A leucine on one of the target's helices sits in the thick of this binding site, with acidic residues beside it and antibody side chains gathered around it. The target is an SseB protein N-terminal domain-containing protein from Planctomycetia, and the binder is an antibody Fv.

Target sequence: MSDSTPNVHEAINNGDVPDIHSKILASEFILLSTSKAGENEEENVGALTAELEDVEVLIAFTSEENAKAFVDEMDDLFAEDESVDGILVNGSAMLEYMPDGYGLLLDPELEPCSLMKPDVTASVLALQN

Starting antibody: VH: DVQLQESGPGLVKPSQSLSLTCSVTGYSKLSLYRWNWIRQFPGNKLEWMGYIRFDGIIYYNPSLKNRVSITRDTSKNQFFLKLNSVTAEDTARYYCTRVRGKKSYWGQGTLVTVSA VL: DIVMTQSQKFMSTSVGDRVSITCKASQNINNKLAWYQQKPGQSPKLLIYSASNRHTGVPDRFTGSGSGTDFTLTINNMKSEDLADYFCQQSYSLPYTFGAGTKLELK

Predicted complex (target, then binder):
């Protein structure tokens, strides 16, 4: 029932672009949205990203359990007036959401954790037609 | 093993700006961090000055927000503090810190003296 | 701003004693409190996070307790290497704030 999650991480680690694309399309992901109380939540809705050493990435999770584990572990990193919400997306929708030039960081602070670099991400997106 | 190293001038004249650099080594490539500037005055009082978070969001202590700026160079894994219009009351030991989860790691601090 | 009050600026103690250092928050901060130890010439080191959880490598003679507004750091069987300044810090809301510190000294 849950066979797709380990396969996505392995595909990313192998750098096999067609396999990554296929595995992502077969999967669902959780994105995290942050917003501040007192600001227009509609205008501030956006998926959580990170600036790593030399790349920018979209943060995504392979399960609701992983997303919750991350939020629980990292709860002191968010301001009290920030809300953090999980958004379930299918793999196709996640790929369409990807900002230009971004990579994907999958299940950060957890095991397994995978980075899909921007170049690989661009190659995967090229398969989307 | 994470290491943080503060650097910058130790003496600054009143009304000028102080600028400090925090250089970070020994980090995990895939870990998500929050970086803070904290200062300690003579008499040991600690003041949180602000942070920059892994997603680029910056928060400043309101008592300082018109004078303080925090920036970051992601390619060098460095982040920076600038404090404008300093007075003798800004004399302190300045620390950069890194937080991952609920755990913090501190640099050794650098003393900045504001004097004519 | 949340004010963190450590009413004891100095405490005289002896090796082997049980020492309690208090910290009071000006409003409810749940369990979002950390305790730091600072020895002369060193930077602060995290001892306790989330009010009661010991950081890795912290001896079990250090115990954090409390929630809401009243917090205590307890040192059982005080040792000479425990002589230091101790600070509480809240991470409940910005700006983060520290207590003024408590210095442990030998009698």
């Amino acid at each position: 029932m849950s066979d797709s999650t380990p396969n996505v991480h392995e595909a990313i680690n192998n750098g096999d672009v067609p396999d990554i694309h296929s595995k992502i399309l077969a999967s669902e992901f959780i994105l995290l949205s942050t917003s501040k109380a007192g600001e227009n939540e509609e205008e501030n809705v956006g998926a959580l990203t990170a600036e790593l050493e030399d790349v920018e990435v979209l943060i995504a999770f392979t399960s609701e359990e992983n997303a919750k584990a991350f939020v629980d572990e990292m709860d002191d990193l968010f301001a009290e007036d920030e809300s953090v919400d999980g958004i379930l997306v299918n793999g196709s929708a996640m790929l369409e959401y990807m900002p230009d030039g971004y990579g994907l960081l999958l299940d950060p602070e957890l095991e397994p954790c995978s980075l899909m670099k921007p170049d690989v991400t661009a190659s995967v997106l090229a398969l989307q037609n | 093993d994470v290491q943080l190293q503060e650097s910058g001038p130790g003496l600054v004249k009143p009304s000028q700006s102080l600028s400090l650099t925090c250089s970070v080594t020994g980090y995990s490539k895939l870990s998500l961090y929050r970086w803070n500037w904290i200062r300690q005055f003579p008499g040991n009082k600690l003041e949180w000055m602000g942070y920059i978070r892994f997603d680029g969001i910056i928060y400043y202590n309101p008592s300082l927000k018109n004078r303080v700026s925090i920036t970051r160079d992601t390619s060098k894994n460095q982040f920076f503090l600038k404090l404008n219009s300093v007075t003798a009351e800004d004399t302190a030991r300045y620390y950069c810190t890194r937080v991952r989860g609920k755990k913090s790691y501190w640099g050794q601090g650098t003393l900045v003296t504001v004097s004519a | 701003d949340i004010v963190m009050t450590q009413s004891q600026k100095f405490m005289s103690t002896s090796v082997g004693d049980r020492v309690s250092i208090t910290c009071k928050a000006s409003q409810n901060i749940n369990n979002k409190l950390a305790w730091y130890q600072q020895k002369p010439g060193q930077s602060p080191k995290l001892l306790i996070y989330s009010a009661s959880n010991r950081h890795t490598g912290v001896p079990d003679r250090f115990t954090g307790s409390g929630s809401g507004t009243d917090f205590t750091l307890t040192i059982n069987n005080m040792k000479s290497e425990d002589l230091a300044d101790y600070f509480c810090q809240q991470s409940y809301s910005l700006p983060y704030t520290f207590g003024a510190g408590t210095k442990l000294e030998l009698k």

All structures and binding outcomes here are computed by a model, not measured. Antibody residues are marked HC (heavy chain) or LC (light chain) and numbered sequentially along each chain; unmarked residues belong to the target. Each step modifies the parent sequence, meaning the best design so far.

## Step 1: Serine in CDR-H3

HC G101→S is predicted to be equivalent to the parent sequence. The glycine only grazes E73, M74, D76 and L77, while serine donates a hydrogen bond to E73. An added bond can be worth little when water offers the same thing. Glycine stays.

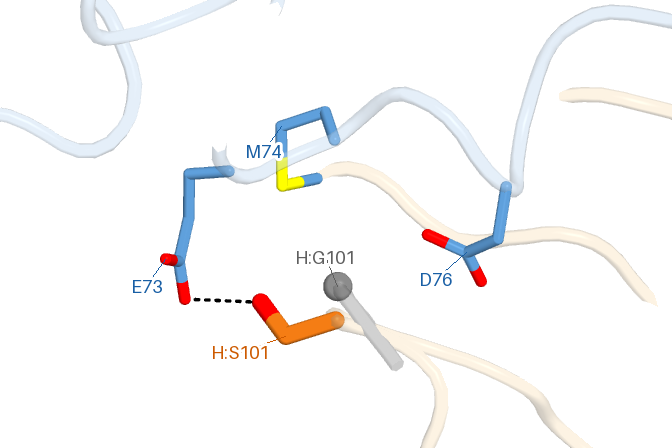
HC G101→S beside E73, M74 and D76, with the old side chain gray, the new one orange and target residues blue. Dashes in these pictures mark polar contacts in a single prediction; some don't hold up in repeat predictions, and the text doesn't count them.

## Step 2: An aromatic ring in CDR-H2

The computed consequence of HC R53→F is greatly weakened binding. Arginine hydrogen bonds to the L77 backbone, rests against F78 and forms a salt bridge with E82. Phenylalanine can make neither polar contact, which may be why the model cannot place the variant reliably. The change is dropped.

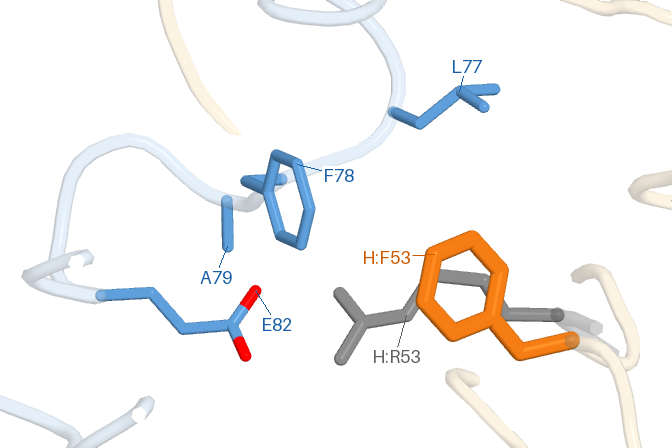
HC R53→F, overlaid on the parent's pose, with L77, F78, A79 and E82.

## Step 3: Basic side chains in two loops

For predicted binding, HC K29→R/G101→K is highly detrimental. HC K29 only brushes L52, and HC G101 has little hold on the target, so lost contacts don't explain it. No dependable complex emerges, neither change can be singled out, and both are discarded.

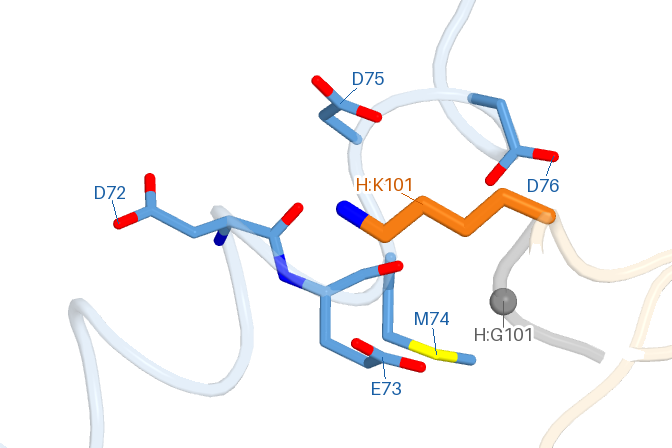
HC G101→K, overlaid on the parent's pose, with D72, E73, M74, D75 and D76.

## Step 4: Larger residues in CDR-H1

The HC K29→W/S31→R variant's modelled engagement with the target fades sharply. Both original residues skim L52, and HC S31 also lies near E109. The larger pair might crowd the loop, but there is no trustworthy structure to confirm that. The parent sequence stands.

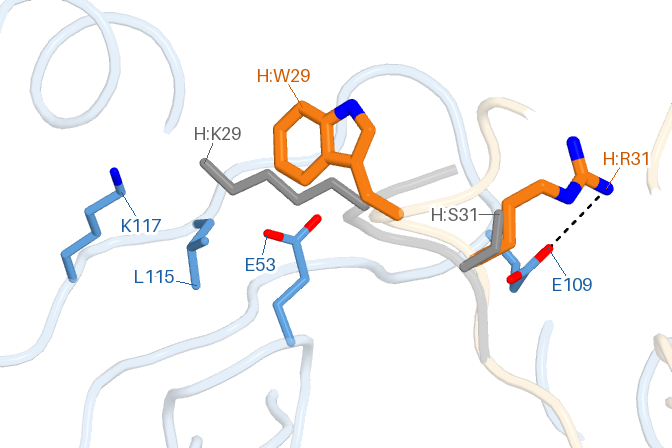
HC K29→W/S31→R with E53, E109, L115 and K117.

## Step 5: Lysine on its own

The HC G101→K variant keeps its predicted affinity. Where glycine hardly reaches the target, lysine lies along E73 and forms salt bridges with E73 and E109, for no net benefit. It isn't adopted, but it shows that this lysine alone does not account for step 3.

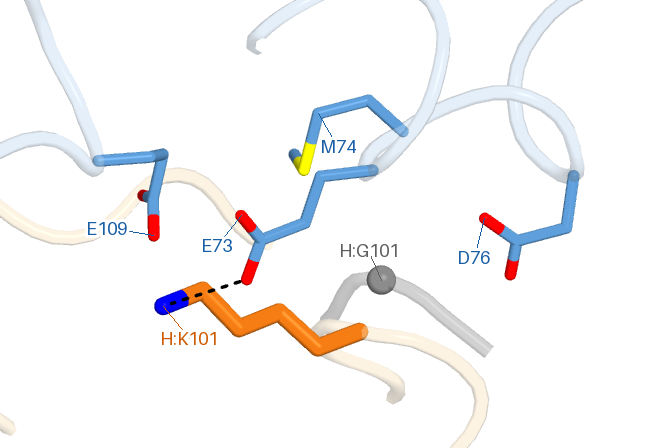
HC G101→K with E73, M74, D76 and E109.

## Step 6: Leucine in CDR-H2

Per the model, HC F54→L lowers affinity drastically. The phenylalanine nestles among L48, A50, I59 and L77 while its backbone hydrogen bonds to that of E51. With leucine, the model finds no convincing fit. This hydrophobic pocket seems to need the ring's size and shape, so phenylalanine stays.

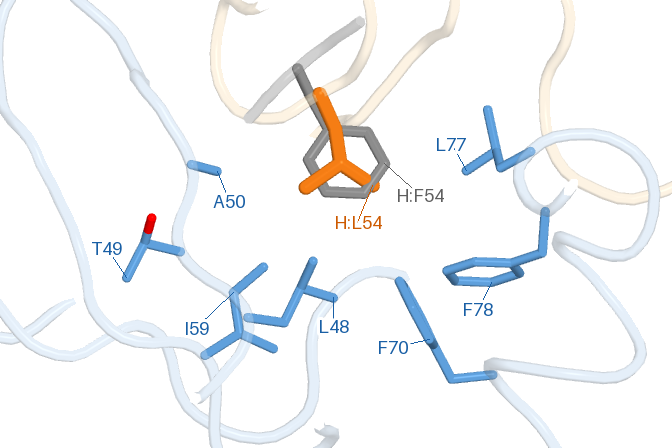
HC F54→L with L48, T49, A50, I59, F70, L77 and F78.

## Step 7: A change on each chain

Against the parent sequence, HC F54→L/LC Y92→N is predicted to be far weaker. Besides the pocket ring, it removes a tyrosine that touches and hydrogen bonds to E80, and the resulting complex is uncertain. Since the HC change is damaging alone, we learn little about the LC one. Neither is kept.

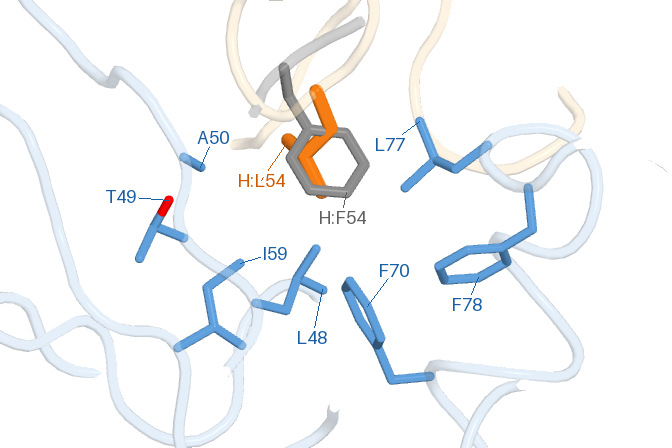
HC F54→L in the double variant, with L48, T49, A50, I59, F70, L77 and F78.

## Step 8: Histidine in CDR-H3

HC R100→H results in strengthened binding in the model. Arginine's salt bridge with E109 gives way to a hydrogen bond and close packing against the same glutamate. Fit may matter more here than a full positive charge. This variant becomes the parent sequence.

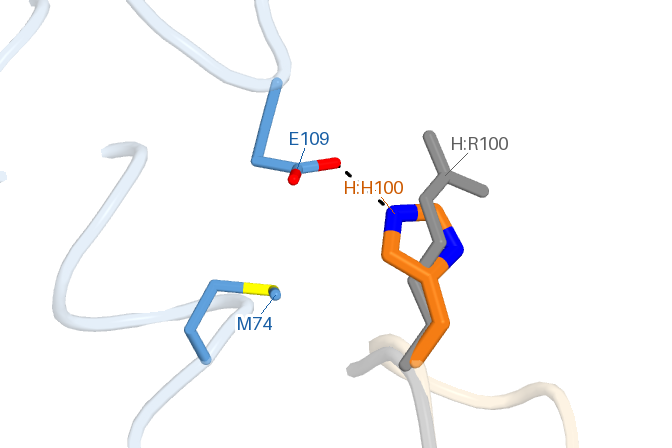
HC R100→H with M74 and E109.

## Step 9: Removing a hydroxyl in CDR-L3

As far as computed binding goes, LC Y96→F is neutral. Neither ring makes lasting contact with the target. Elsewhere, HC K102 and LC K32 pick up contacts with D76, while HC F54 loses touch with A50. Tyrosine is retained.

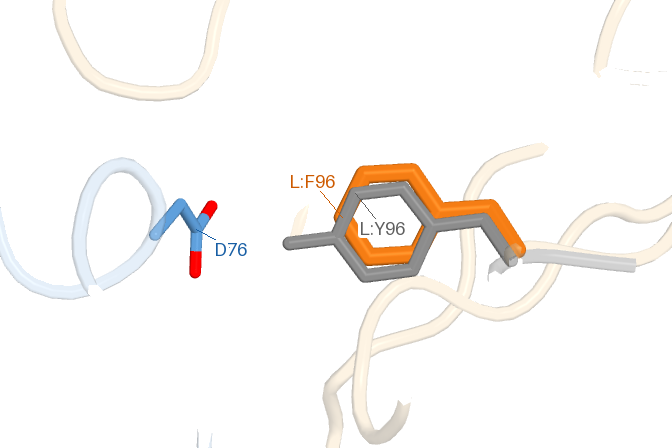
LC Y96→F with D76.

## Step 10: An aromatic ring in CDR-H1

With HC L32→F, engagement is expected to fall steeply. The leucine sits against F70 and P108, with a backbone hydrogen bond to E109. The variant has no reliable bound position, perhaps because a rigid ring is too bulky for that space. Leucine stays.

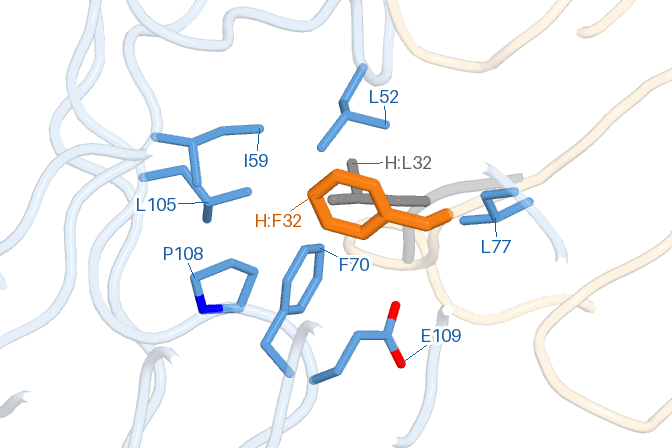
HC L32→F with L52, I59, F70, L77, L105, P108 and E109.

## Step 11: Leucine and serine together

The HC R34→L/G101→S variant gains predicted affinity. HC 34 trades a hydrogen bond to the D76 backbone for hydrophobic contact with L77, and the serine meets E73 with packing and a hydrogen bond that glycine lacked. HC Y27 also reaches E53, and HC K102 gains contacts with D72 and D76.

Serine alone was neutral in an earlier parent sequence, which hints at the leucine or the combination, though leucine is untested alone. Both changes carry forward.

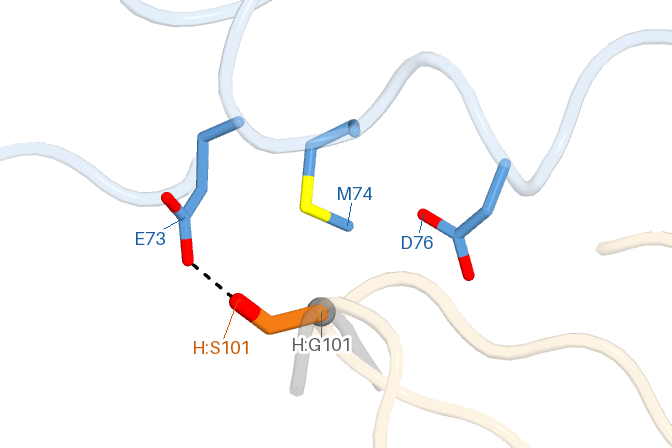
HC G101→S in the double variant, with E73, M74 and D76.

## Step 12: Histidine in CDR-L1

According to the model, LC K32→H lowers affinity. A salt bridge with D75 becomes a hydrogen bond to D76. LC Y96 gains a bond to the D76 backbone, but HC H100 loses its packing with E109 and HC K102 its bond to D72. A long, charged side chain appears to suit this acidic patch better, and lysine stays.

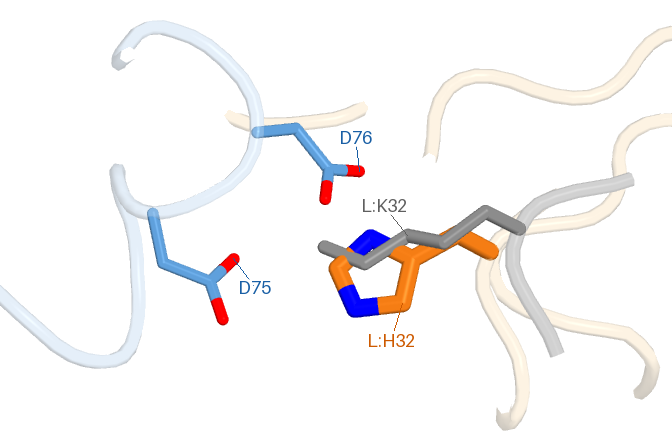
LC K32→H with D75 and D76.

## Step 13: Lysine at HC 100

HC H100→K comes out level with the parent sequence in predicted binding. Histidine's hydrogen bond and packing with E109 are replaced by a salt bridge there and contact with M74, while HC Y27 lets go of E53. Both residues combine a polar contact with packing, which may be what the original arginine was missing. Histidine remains.

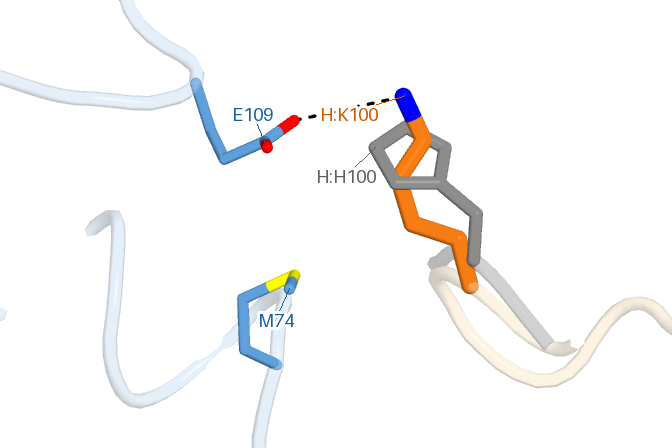
HC H100→K with M74 and E109.

## Step 14: Threonine in CDR-H1

The predicted effect of HC L30→T is stronger binding. Leucine touches L115, whereas the smaller threonine reaches both L105 and L115. Nearby, HC L32 now meets I59, and HC Y33 leans on L52 and hydrogen bonds to the E51 backbone.

The loop seems to seat more closely, outweighing the loss of HC Y27's contact with E53, HC R53's with F78 and HC H100's hydrogen bond to E109. Threonine joins the parent sequence.

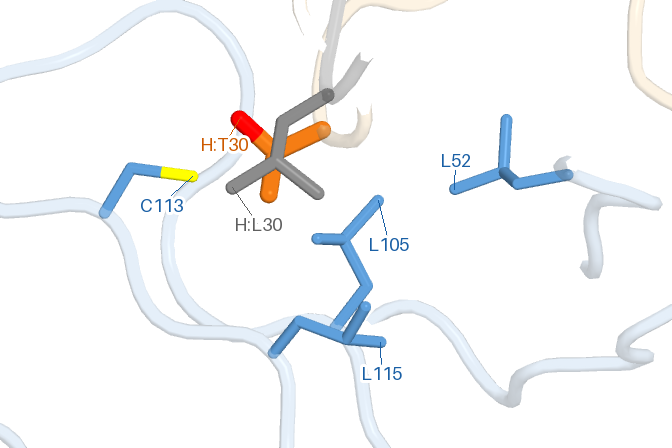
HC L30→T with L52, L105, C113 and L115.

## Step 15: Arginine at HC 29

In terms of modelled binding, HC K29→R is neutral. Either side chain lies against E53, though arginine also brings its charge near the positive K117. Lysine stays. Each half of step 3 is thus tolerated separately, so that result may reflect the pairing or the earlier parent sequence.

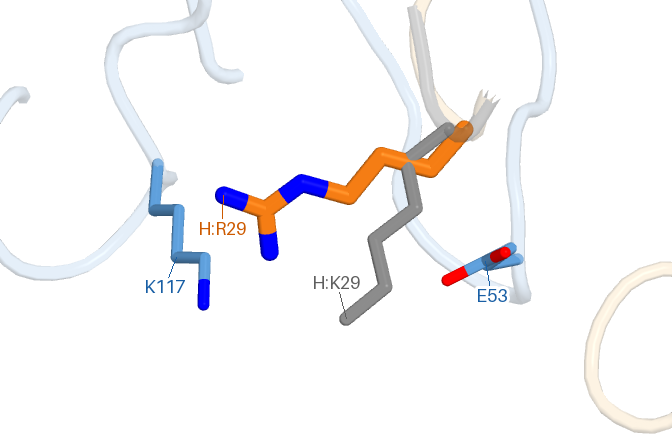
HC K29→R with E53 and K117.

## Step 16: Revisiting HC 53

In the current background, the HC R53→F variant's predicted engagement drops severely. The ring packs against L77 and F78, but arginine's backbone bond to L77 and salt bridge with E82 are gone. The antibody shifts, picking up contacts with M74, E53 and E109 while losing those that HC L32 and HC Y33 gained in step 14. Packing apparently cannot replace the polar anchors, and arginine stays.

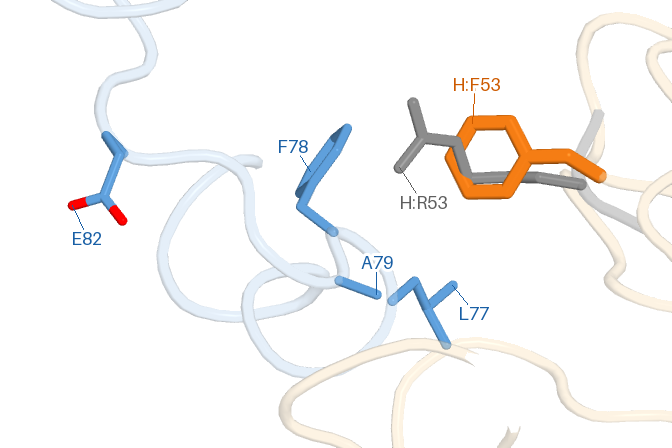
HC R53→F with L77, F78, A79 and E82.

## What this target wants

The best design carries HC L30→T/R34→L/R100→H/G101→S. Its modelled interface is confident, and it is predicted to bind far better than the starting antibody.

Final antibody: VH: DVQLQESGPGLVKPSQSLSLTCSVTGYSKTSLYLWNWIRQFPGNKLEWMGYIRFDGIIYYNPSLKNRVSITRDTSKNQFFLKLNSVTAEDTARYYCTRVHSKKSYWGQGTLVTVSA VL: DIVMTQSQKFMSTSVGDRVSITCKASQNINNKLAWYQQKPGQSPKLLIYSASNRHTGVPDRFTGSGSGTDFTLTINNMKSEDLADYFCQQSYSLPYTFGAGTKLELK

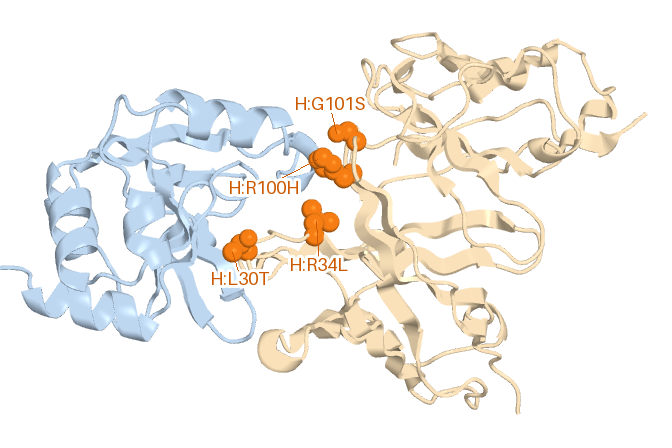
The final complex, with the target pale blue, the antibody pale orange and side chains that differ from the start as orange spheres.

The predictions favor a closely fitted hydrophobic center: phenylalanine at HC 54 among L48, A50, I59 and L77, and leucine at HC 32 against I59, F70 and P108. Beside these, they prefer threonine over leucine at HC 30, and leucine at HC 34 together with serine at HC 101.

Around the acidic rim, they favor arginine at HC 53 for E82 and the L77 backbone, and lysine at LC 32 for D75 and E80. Histidine and lysine do about equally well at HC 100. In the final model that histidine rests on D76 while HC K103 pairs with E109, and framework residues HC R72 and HC T74 hold E51.

The predictions argue against swapping leucine and phenylalanine at HC 32 or HC 54, giving up the charge at HC 53 or LC 32, and enlarging HC 29 together with HC 31 or HC 101. Extra polar contacts at HC 101 alone bring no computed gain, even against so acidic a surface.